Designing a minibinder against RecX

The regulatory protein RecX from Panacibacter presented a site with mixed chemistry. Aliphatic and aromatic side chains lay along its helices among lysines, an arginine and acidic residues. A binder had to cover that greasy surface while accommodating charges that are costly to remove from water.

Target sequence: MKKLYSFGLHKTEVDEILGWLIESNYLNEERFAILFAGGKFRIKKWGRIKIRQALLQHRISNYNINTALNNIDELAYMKTLQRLASVKWQSLKTDTVLVKKMKTTRYLLQKGYERPLIVQTLSILAFP

Starting binder, 70 residues in three helices: SEEAKKKIEELRKKAAVVLGKLKKLVAKLKSKGRGSFSEEDLAQVVEYAQILLEYLIHNDPEEAAEEAAQ

Backbone model:
Amino acid sequence: MKKLYSFGLHKTEVDEILGWLIESNYLNEERFAILFAGGKFRIKKWGRIKIRQALLQHRISNYNINTALNNIDELAYMKTLQRLASVKWQSLKTDTVLVKKMKTTRYLLQKGYERPLIVQTLSILAFP
Amino acid sequence: SEEAKKKIEELRKKAAVVLGKLKKLVAKLKSKGRGSFSEEDLAQVVEYAQILLEYLIHNDPEEAAEEAAQ
């Protein structure tokens, strides 16, 4: 079941071949980090903390991680955080304001967003 | 979400084909070295790697397991 249902494709095999290409200088580590970070932010709406953790797991240097995170447009980042916060907040129709703040904060922390930015964003939602 | 699932499955199928092709190119690189490749061949390696990166970005095993549990 597991070997046939993946069409011969496993994340481990993908990680191994991409890793070899990076180690052998067929793929630029900086370019890989920039594309990965940008992709996870745009597609999965990950915050920078979670993106950093994932890049560390791919053994990307701190220098290239910082370059990749800095390449994410700050305005787009803040707009995405605000939209995620607003959507989550509005989905909690029966919760008190205190519980909405708690649940929305937990959700955004899990997505990898920085707590100071979450606090700032939620202060706006609580007092529209 | 039905359209998003269709796109992910198409990407998975494309990535599986590309992985097979890329494995063959990598085996050639390991055995014959970089000098045996034209610039077009090397560009093909990069293009295939970018397709696998796109697969990696969209296809998160942890997220897929969470969706399956729903």
């Amino acid at each position: 079941m597991k070997k046939l249902y993946s069409f011969g494709l496993h994340k481990t095999e993908v990680d191994e071949i991409l890793g070899w290409l990076i180690e052998s200088n067929y793929l630029n580590e900086e370019r890989f980090a920039i594309l990965f970070a940008g992709g996870k932010f745009r597609i999965k709406k990950w915050g920078r903390i979670k993106i950093r953790q994932a890049l560390l797991q791919h053994r990307i240097s701190n220098y290239n991680i910082n370059t990749a995170l800095n390449n994410i447009d700050e305005l787009a980042y803040m707009k995405t955080l605000q939209r995620l916060a607003s959507v989550k907040w509005q989905s909690l129709k029966t919760d008190t304001v205190l519980v909405k703040k708690m649940k929305t904060t937990r959700y955004l922390l899990q997505k990898g967003y920085e707590r100071p930015l979450i606090v700032q964003t939620l202060s706006i939602l609580a007092f529209p | 979400s039905e359209e998003a699932k269709k796109k992910i499955e198409e990407l998975r199928k494309k990535a599986a084909v590309v992985l097979g092709k890329l494995k063959k190119l990598v085996a050639k690189l390991k055995s014959k070295g970089r000098g045996s490749f034209s610039e077009e061949d090397l560009a093909q390696v990069v293009e295939y790697a970018q397709i696998l990166l796109e697969y990696l970005i969209h296809n998160d095993p942890e997220e897929a397991a969470e969706e399956a549990a729903q």

All structures and binding outcomes described here came from prediction, and none was measured. Each trial mutated the best design so far and was compared with it.

1. With leucine in place of the binder's His58, predicted affinity decreased. The histidine, on helix 2, had rested against target Ile43 and made a backbone hydrogen bond to target Lys44. Leucine kept only the Ile43 contact. The binder also lost Leu56's hydrogen bond to target Lys40 and Glu63's salt bridge to Lys44, suggesting that nonpolar contact alone could not replace these polar links.

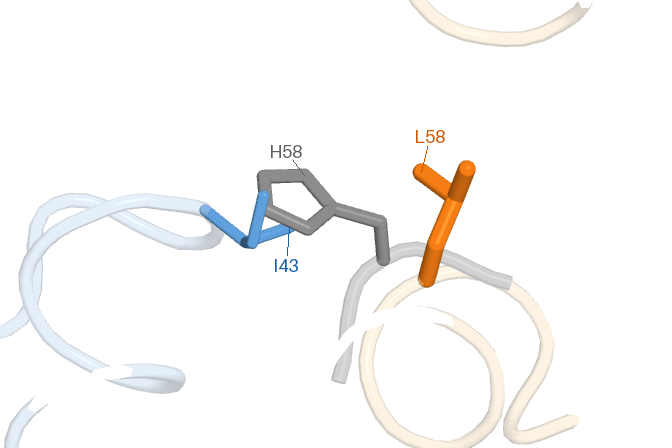
Leucine (orange) in place of binder His58 (gray) is shown with target Ile43 (blue), the old binder laid onto the new pose. Here and below, any dashes link polar atoms that lie close in one sampled model; the description keeps to bonds found in a majority of the models.

2. Asparagine in place of the same His58 was disfavored by the calculation. No reliable pose emerged, so its contacts could not be read. Asparagine is polar and leucine is greasy, and perhaps neither matched the histidine ring's combination of shape and polarity.

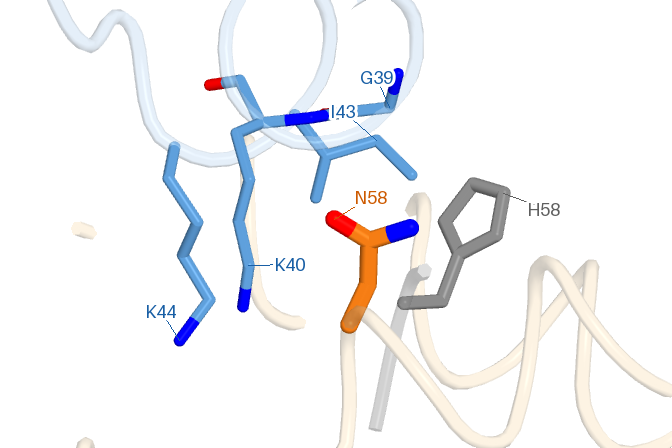
Asparagine in place of binder His58 is shown with target Gly39, Lys40, Ile43 and Lys44.

3. Phenylalanine in place of the binder's Leu53 was predicted to diminish binding greatly. From helix 2, leucine had nestled against target Phe32, Leu35 and Phe36, whereas the mutant could not be placed with confidence. A rigid aromatic ring may have been too bulky for this patch, despite being hydrophobic.

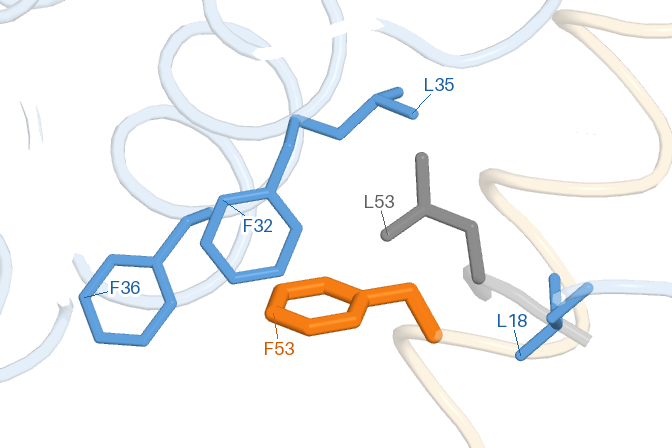
Phenylalanine in place of binder Leu53 is shown with target Leu18, Phe32, Leu35 and Phe36.

4. Aspartate in place of Ile57, with tyrosine in place of Pro61, was expected to make a much weaker binder. Ile57, on helix 2, had covered target Gly39 and Ile43 and formed a backbone hydrogen bond to Lys40, while Pro61, on helix 3, only grazed target Lys11. The new pose was uncertain. Putting a charge into a nonpolar contact was a plausible cause, but neither mutation was tested alone.

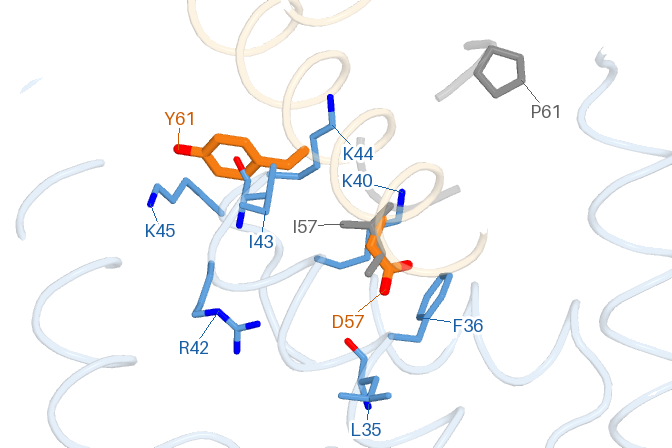
Aspartate and tyrosine in place of binder Ile57 and Pro61 are laid onto the earlier pose, with target residues including Phe36, Lys40, Ile43 and Lys44.

5. Predicted affinity decreased with phenylalanine in place of Leu19, on the binder's helix 1. The ring kept leucine's contacts with target Leu9, Glu13 and Ile17 and added Val14. However, binder Leu52 left target Leu18, binder Tyr55 left Val14, and binder Ile57 lost its hydrogen bond to target Lys40. The larger side chain may have unsettled helix 2.

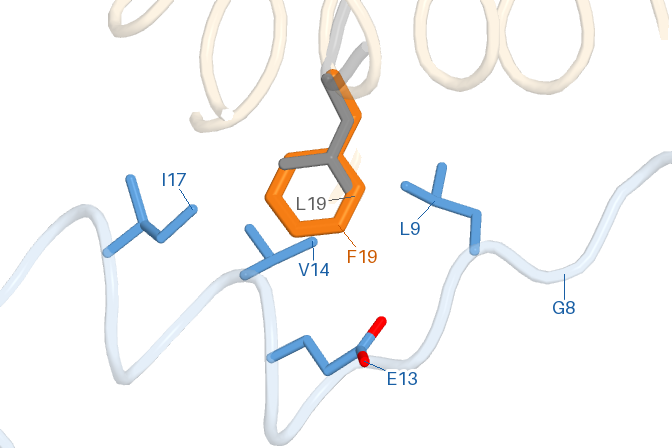
Phenylalanine in place of binder Leu19 is shown with target Leu9, Glu13, Val14 and Ile17.

6. Phenylalanine in place of both Leu53 and Leu56 of the binder was strongly disfavored by the calculation. Leu56 had lain against target Lys11 and made a backbone hydrogen bond to Lys40, but neither new ring had a dependable position. The mutation at 53 had already been very damaging alone, so the effect at 56 remained unknown.

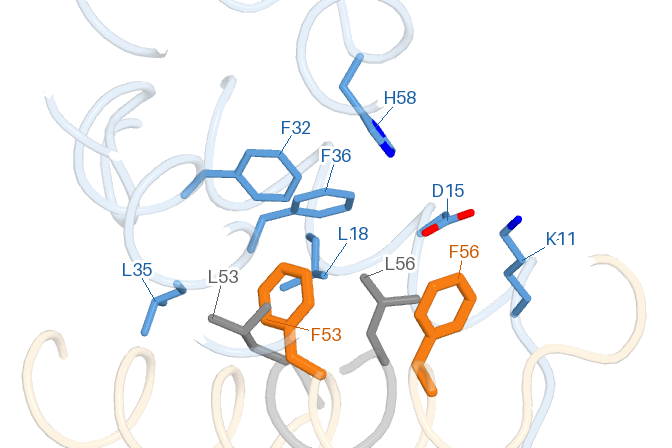
Phenylalanines in place of binder Leu53 and Leu56 are shown with target residues including Lys11, Leu18, Phe32 and Phe36.

7. Aspartate in place of the binder's Val46 was predicted to boost binding. Valine, on helix 2, had scarcely reached target Tyr26, whereas aspartate formed a salt bridge with target Arg31. The gain probably came from pairing opposite charges while giving up little packing. This became the best design so far, and Asp46 was carried forward.

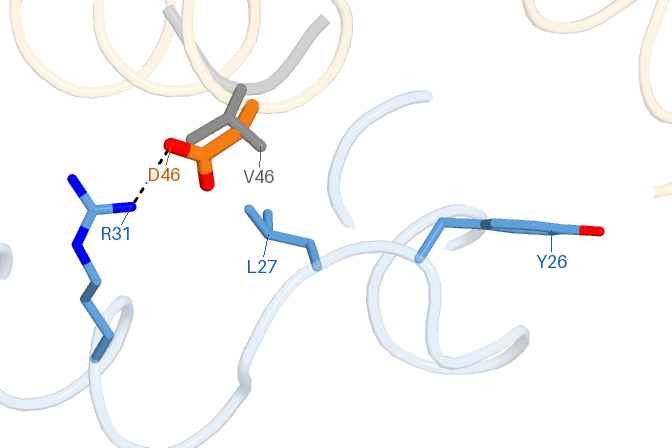
Aspartate in place of binder Val46 is shown with target Tyr26, Leu27 and Arg31.

8. Proline in place of Leu53, with threonine in place of Gln70, was expected to give a weaker binder. Proline still met target Phe32, Leu35 and Phe36, while the terminal threonine lost glutamine's faint touch on target Tyr107 and Gln110. New contacts formed with target Ser24, Tyr26 and Arg31, but helix 1 lost some with target Ile17, Leu21 and Tyr26. Proline may have distorted helix 2, though the two mutations were not separated.

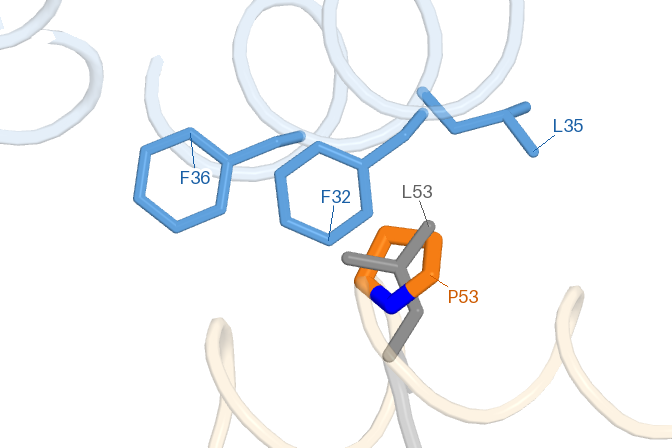
Proline in place of binder Leu53 is shown with target Phe32, Leu35 and Phe36.

9. Phenylalanine in place of Leu19, now in the binder carrying Asp46, was disfavored by the calculation. Here leucine had touched only target Ile17, and the ring added Leu9, Glu13 and Val14. Binder Lys23 gained packing against Glu13, but binder Leu52 lost Val14. As in trial 5, extra contact at position 19 seemed to come at Leu52's expense.

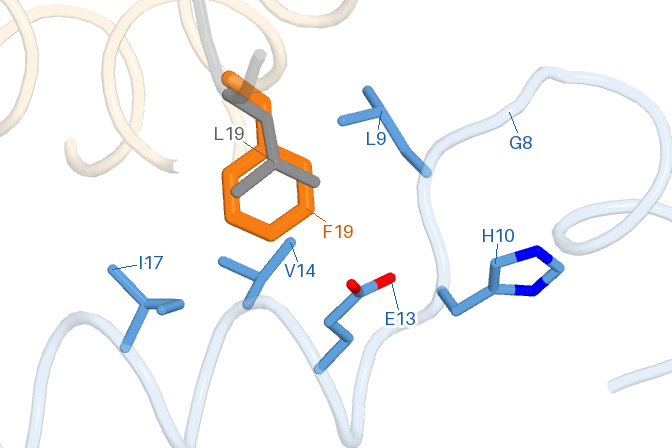
Phenylalanine in place of binder Leu19 is shown with target Leu9, His10, Glu13, Val14 and Ile17.

10. With aspartate in place of the binder's Leu56, predicted affinity decreased sharply. Leucine had packed against target Lys11 and Val14 and made a backbone hydrogen bond to Lys40. Aspartate formed a salt bridge with Lys11 but sat near the target's negative Asp15. Binder Leu52 and Ile57 also lost target Val14 and Phe36, respectively. Repulsion and lost packing probably outweighed the new bridge.

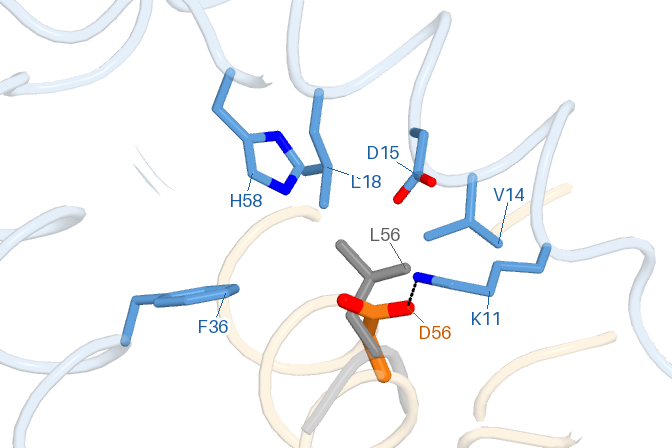
Aspartate in place of binder Leu56 is shown with target residues including Lys11, Val14, Asp15 and Leu18.

11. Lysine in place of Leu52, with leucine in place of Ile57, was expected to yield a far weaker binder. On helix 2, Leu52 had covered target Val14 and Leu18, and Ile57 had covered target Phe36, Gly39 and Ile43. No trustworthy pose was found. Burying lysine's charge could have been costly, although altered branching at 57 might also have mattered.

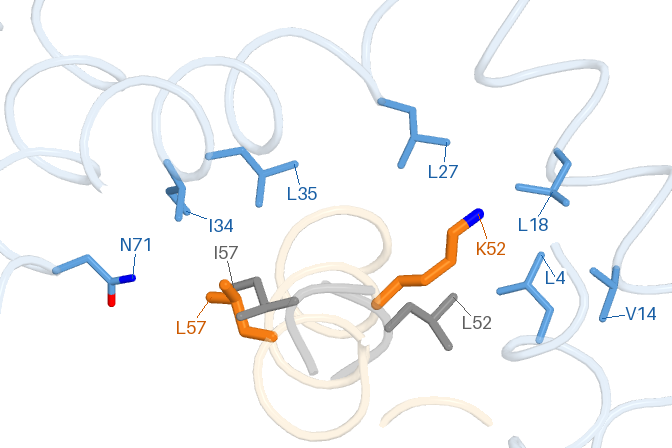
Lysine and leucine in place of binder Leu52 and Ile57 are shown with target residues including Val14, Leu18, Leu27 and Leu35.

12. Glutamate in place of the binder's Lys23, with glycine in place of its Asp46, was predicted to diminish binding severely. Lys23, on helix 1, had paired with target Glu13 and leaned on Ile17, and Asp46 had paired with target Arg31. The mutant's pose was unresolved, but neither replacement could make the original salt bridge. Charge reversal and glycine's poor helix propensity may both have added to the cost.

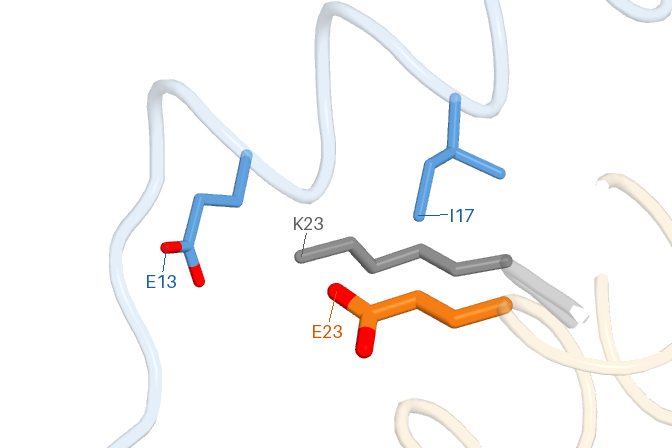
Glutamate in place of binder Lys23 is shown with target Glu13 and Ile17.

13. The calculation disfavored phenylalanine in place of the binder's Leu29 together with glutamine in place of its Leu56. On helix 1, the ring kept target Trp20 and Tyr26 and added Leu21. Glutamine kept target Val14 and hydrogen-bonded to Asp15, but lost Lys11 and Lys40. Elsewhere, packing was gained on target Glu13 and Leu35 and lost on Leu18 and Phe36, and binder His58 lost its hydrogen bond to target Lys44. Helix 2 may have loosened, through either mutation.

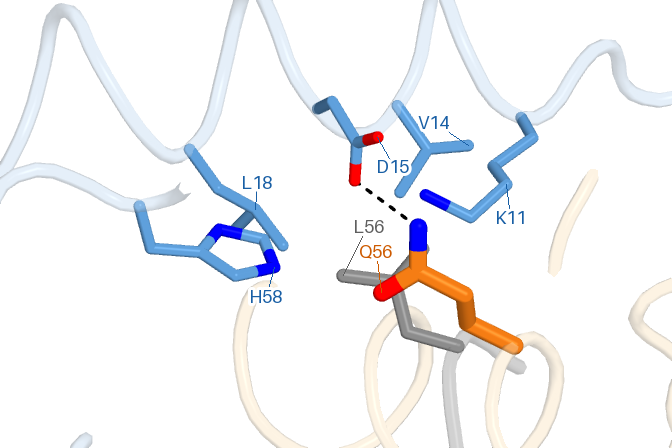
Glutamine in place of binder Leu56 is shown with target Lys11, Val14, Asp15 and Leu18.

14. Methionine in place of the binder's Leu19, with glutamine in place of its Tyr55, decreased predicted affinity greatly. Methionine reached beyond target Ile17 to Leu9, Glu13 and Val14, while binder Lys23 slipped off Ile17. Position 55, on helix 2, had no stable target contact before or after. These contacts did not explain so large a loss.

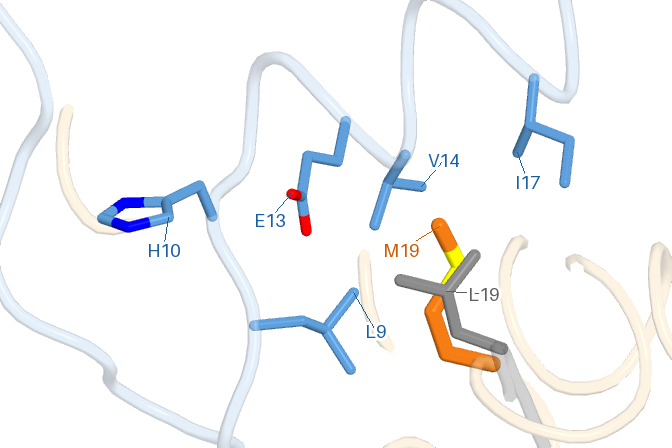
Methionine in place of binder Leu19 is shown with target Leu9, His10, Glu13, Val14 and Ile17.

15. Asparagine in place of the binder's Leu52 was heavily disfavored by the calculation. It kept target Val14 and hydrogen-bonded to target His10, which binder Tyr55 now also touched, but it gave up Leu18. Binder Leu22, Val26 and Ile57 lost target Leu21, Ile17 and Phe36, respectively. A small polar amide was apparently a poor substitute for a hydrophobic anchor.

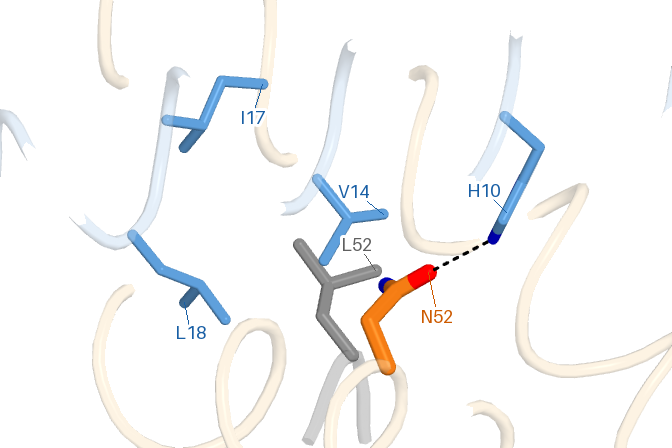
Asparagine in place of binder Leu52 is shown with target His10, Val14, Ile17 and Leu18.

16. Methionine in place of both Gln50 and Glu54, on helix 2, was expected to make a stronger binder. Met50 lay against target Arg31 as glutamine had, and position 54 had no lasting target contact in either form. The contacts therefore left the gain unexplained, and neither mutation could be credited alone. Both were kept.

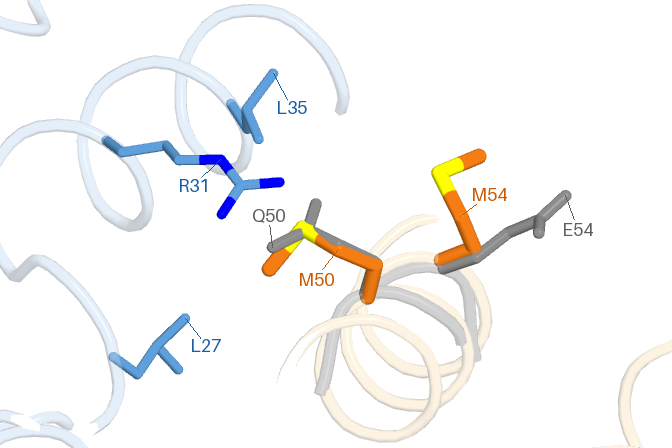
Methionines in place of binder Gln50 and Glu54 are shown with target Leu27, Arg31 and Leu35.

The best design overall came from trial 16 and carried Asp46, Met50 and Met54. The calculation strongly favored it over the starting binder.

Final sequence: SEEAKKKIEELRKKAAVVLGKLKKLVAKLKSKGRGSFSEEDLAQVDEYAMILLMYLIHNDPEEAAEEAAQ

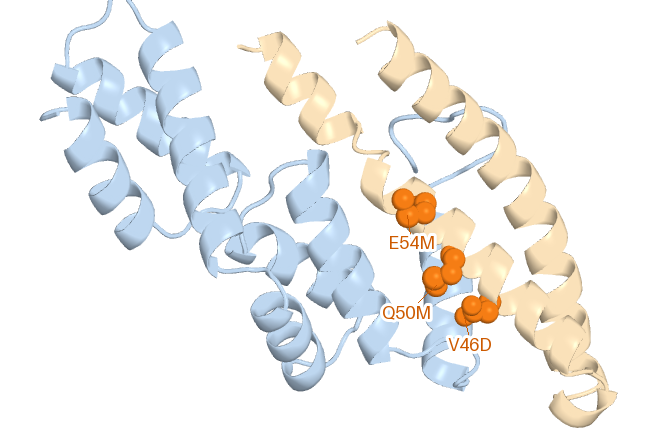
The final complex is shown with the target pale blue, the binder pale orange and the side chains that differ from the start as orange spheres.

Against this target, the predictions favored an aliphatic face on binder helix 2. Leucines at 52 and 56 covered target Val14 and Leu18, leucine at 53 met target Phe32, Leu35 and Phe36, and isoleucine at 57 reached target Gly39 and Ile43. Histidine was preferred at binder position 58, beside target Ile43 and Lys44. On binder helix 1, Leu19, Leu22, Val26 and Leu29 extended the hydrophobic face across target Ile17, Trp20, Leu21 and Tyr26.

Around that face, the predictions favored complementary charges: binder Asp46 against target Arg31 and, less directly tested, binder Lys23 against target Glu13. The binder's methionines at 50 and 54 were favored as a pair. The changes to avoid, by these calculations, were phenylalanine at binder positions 19 or 53, polar or charged side chains at 52 or 56, and probably acids facing target Glu13 or Asp15. A new contact was favored when it cost little of the existing hydrophobic packing.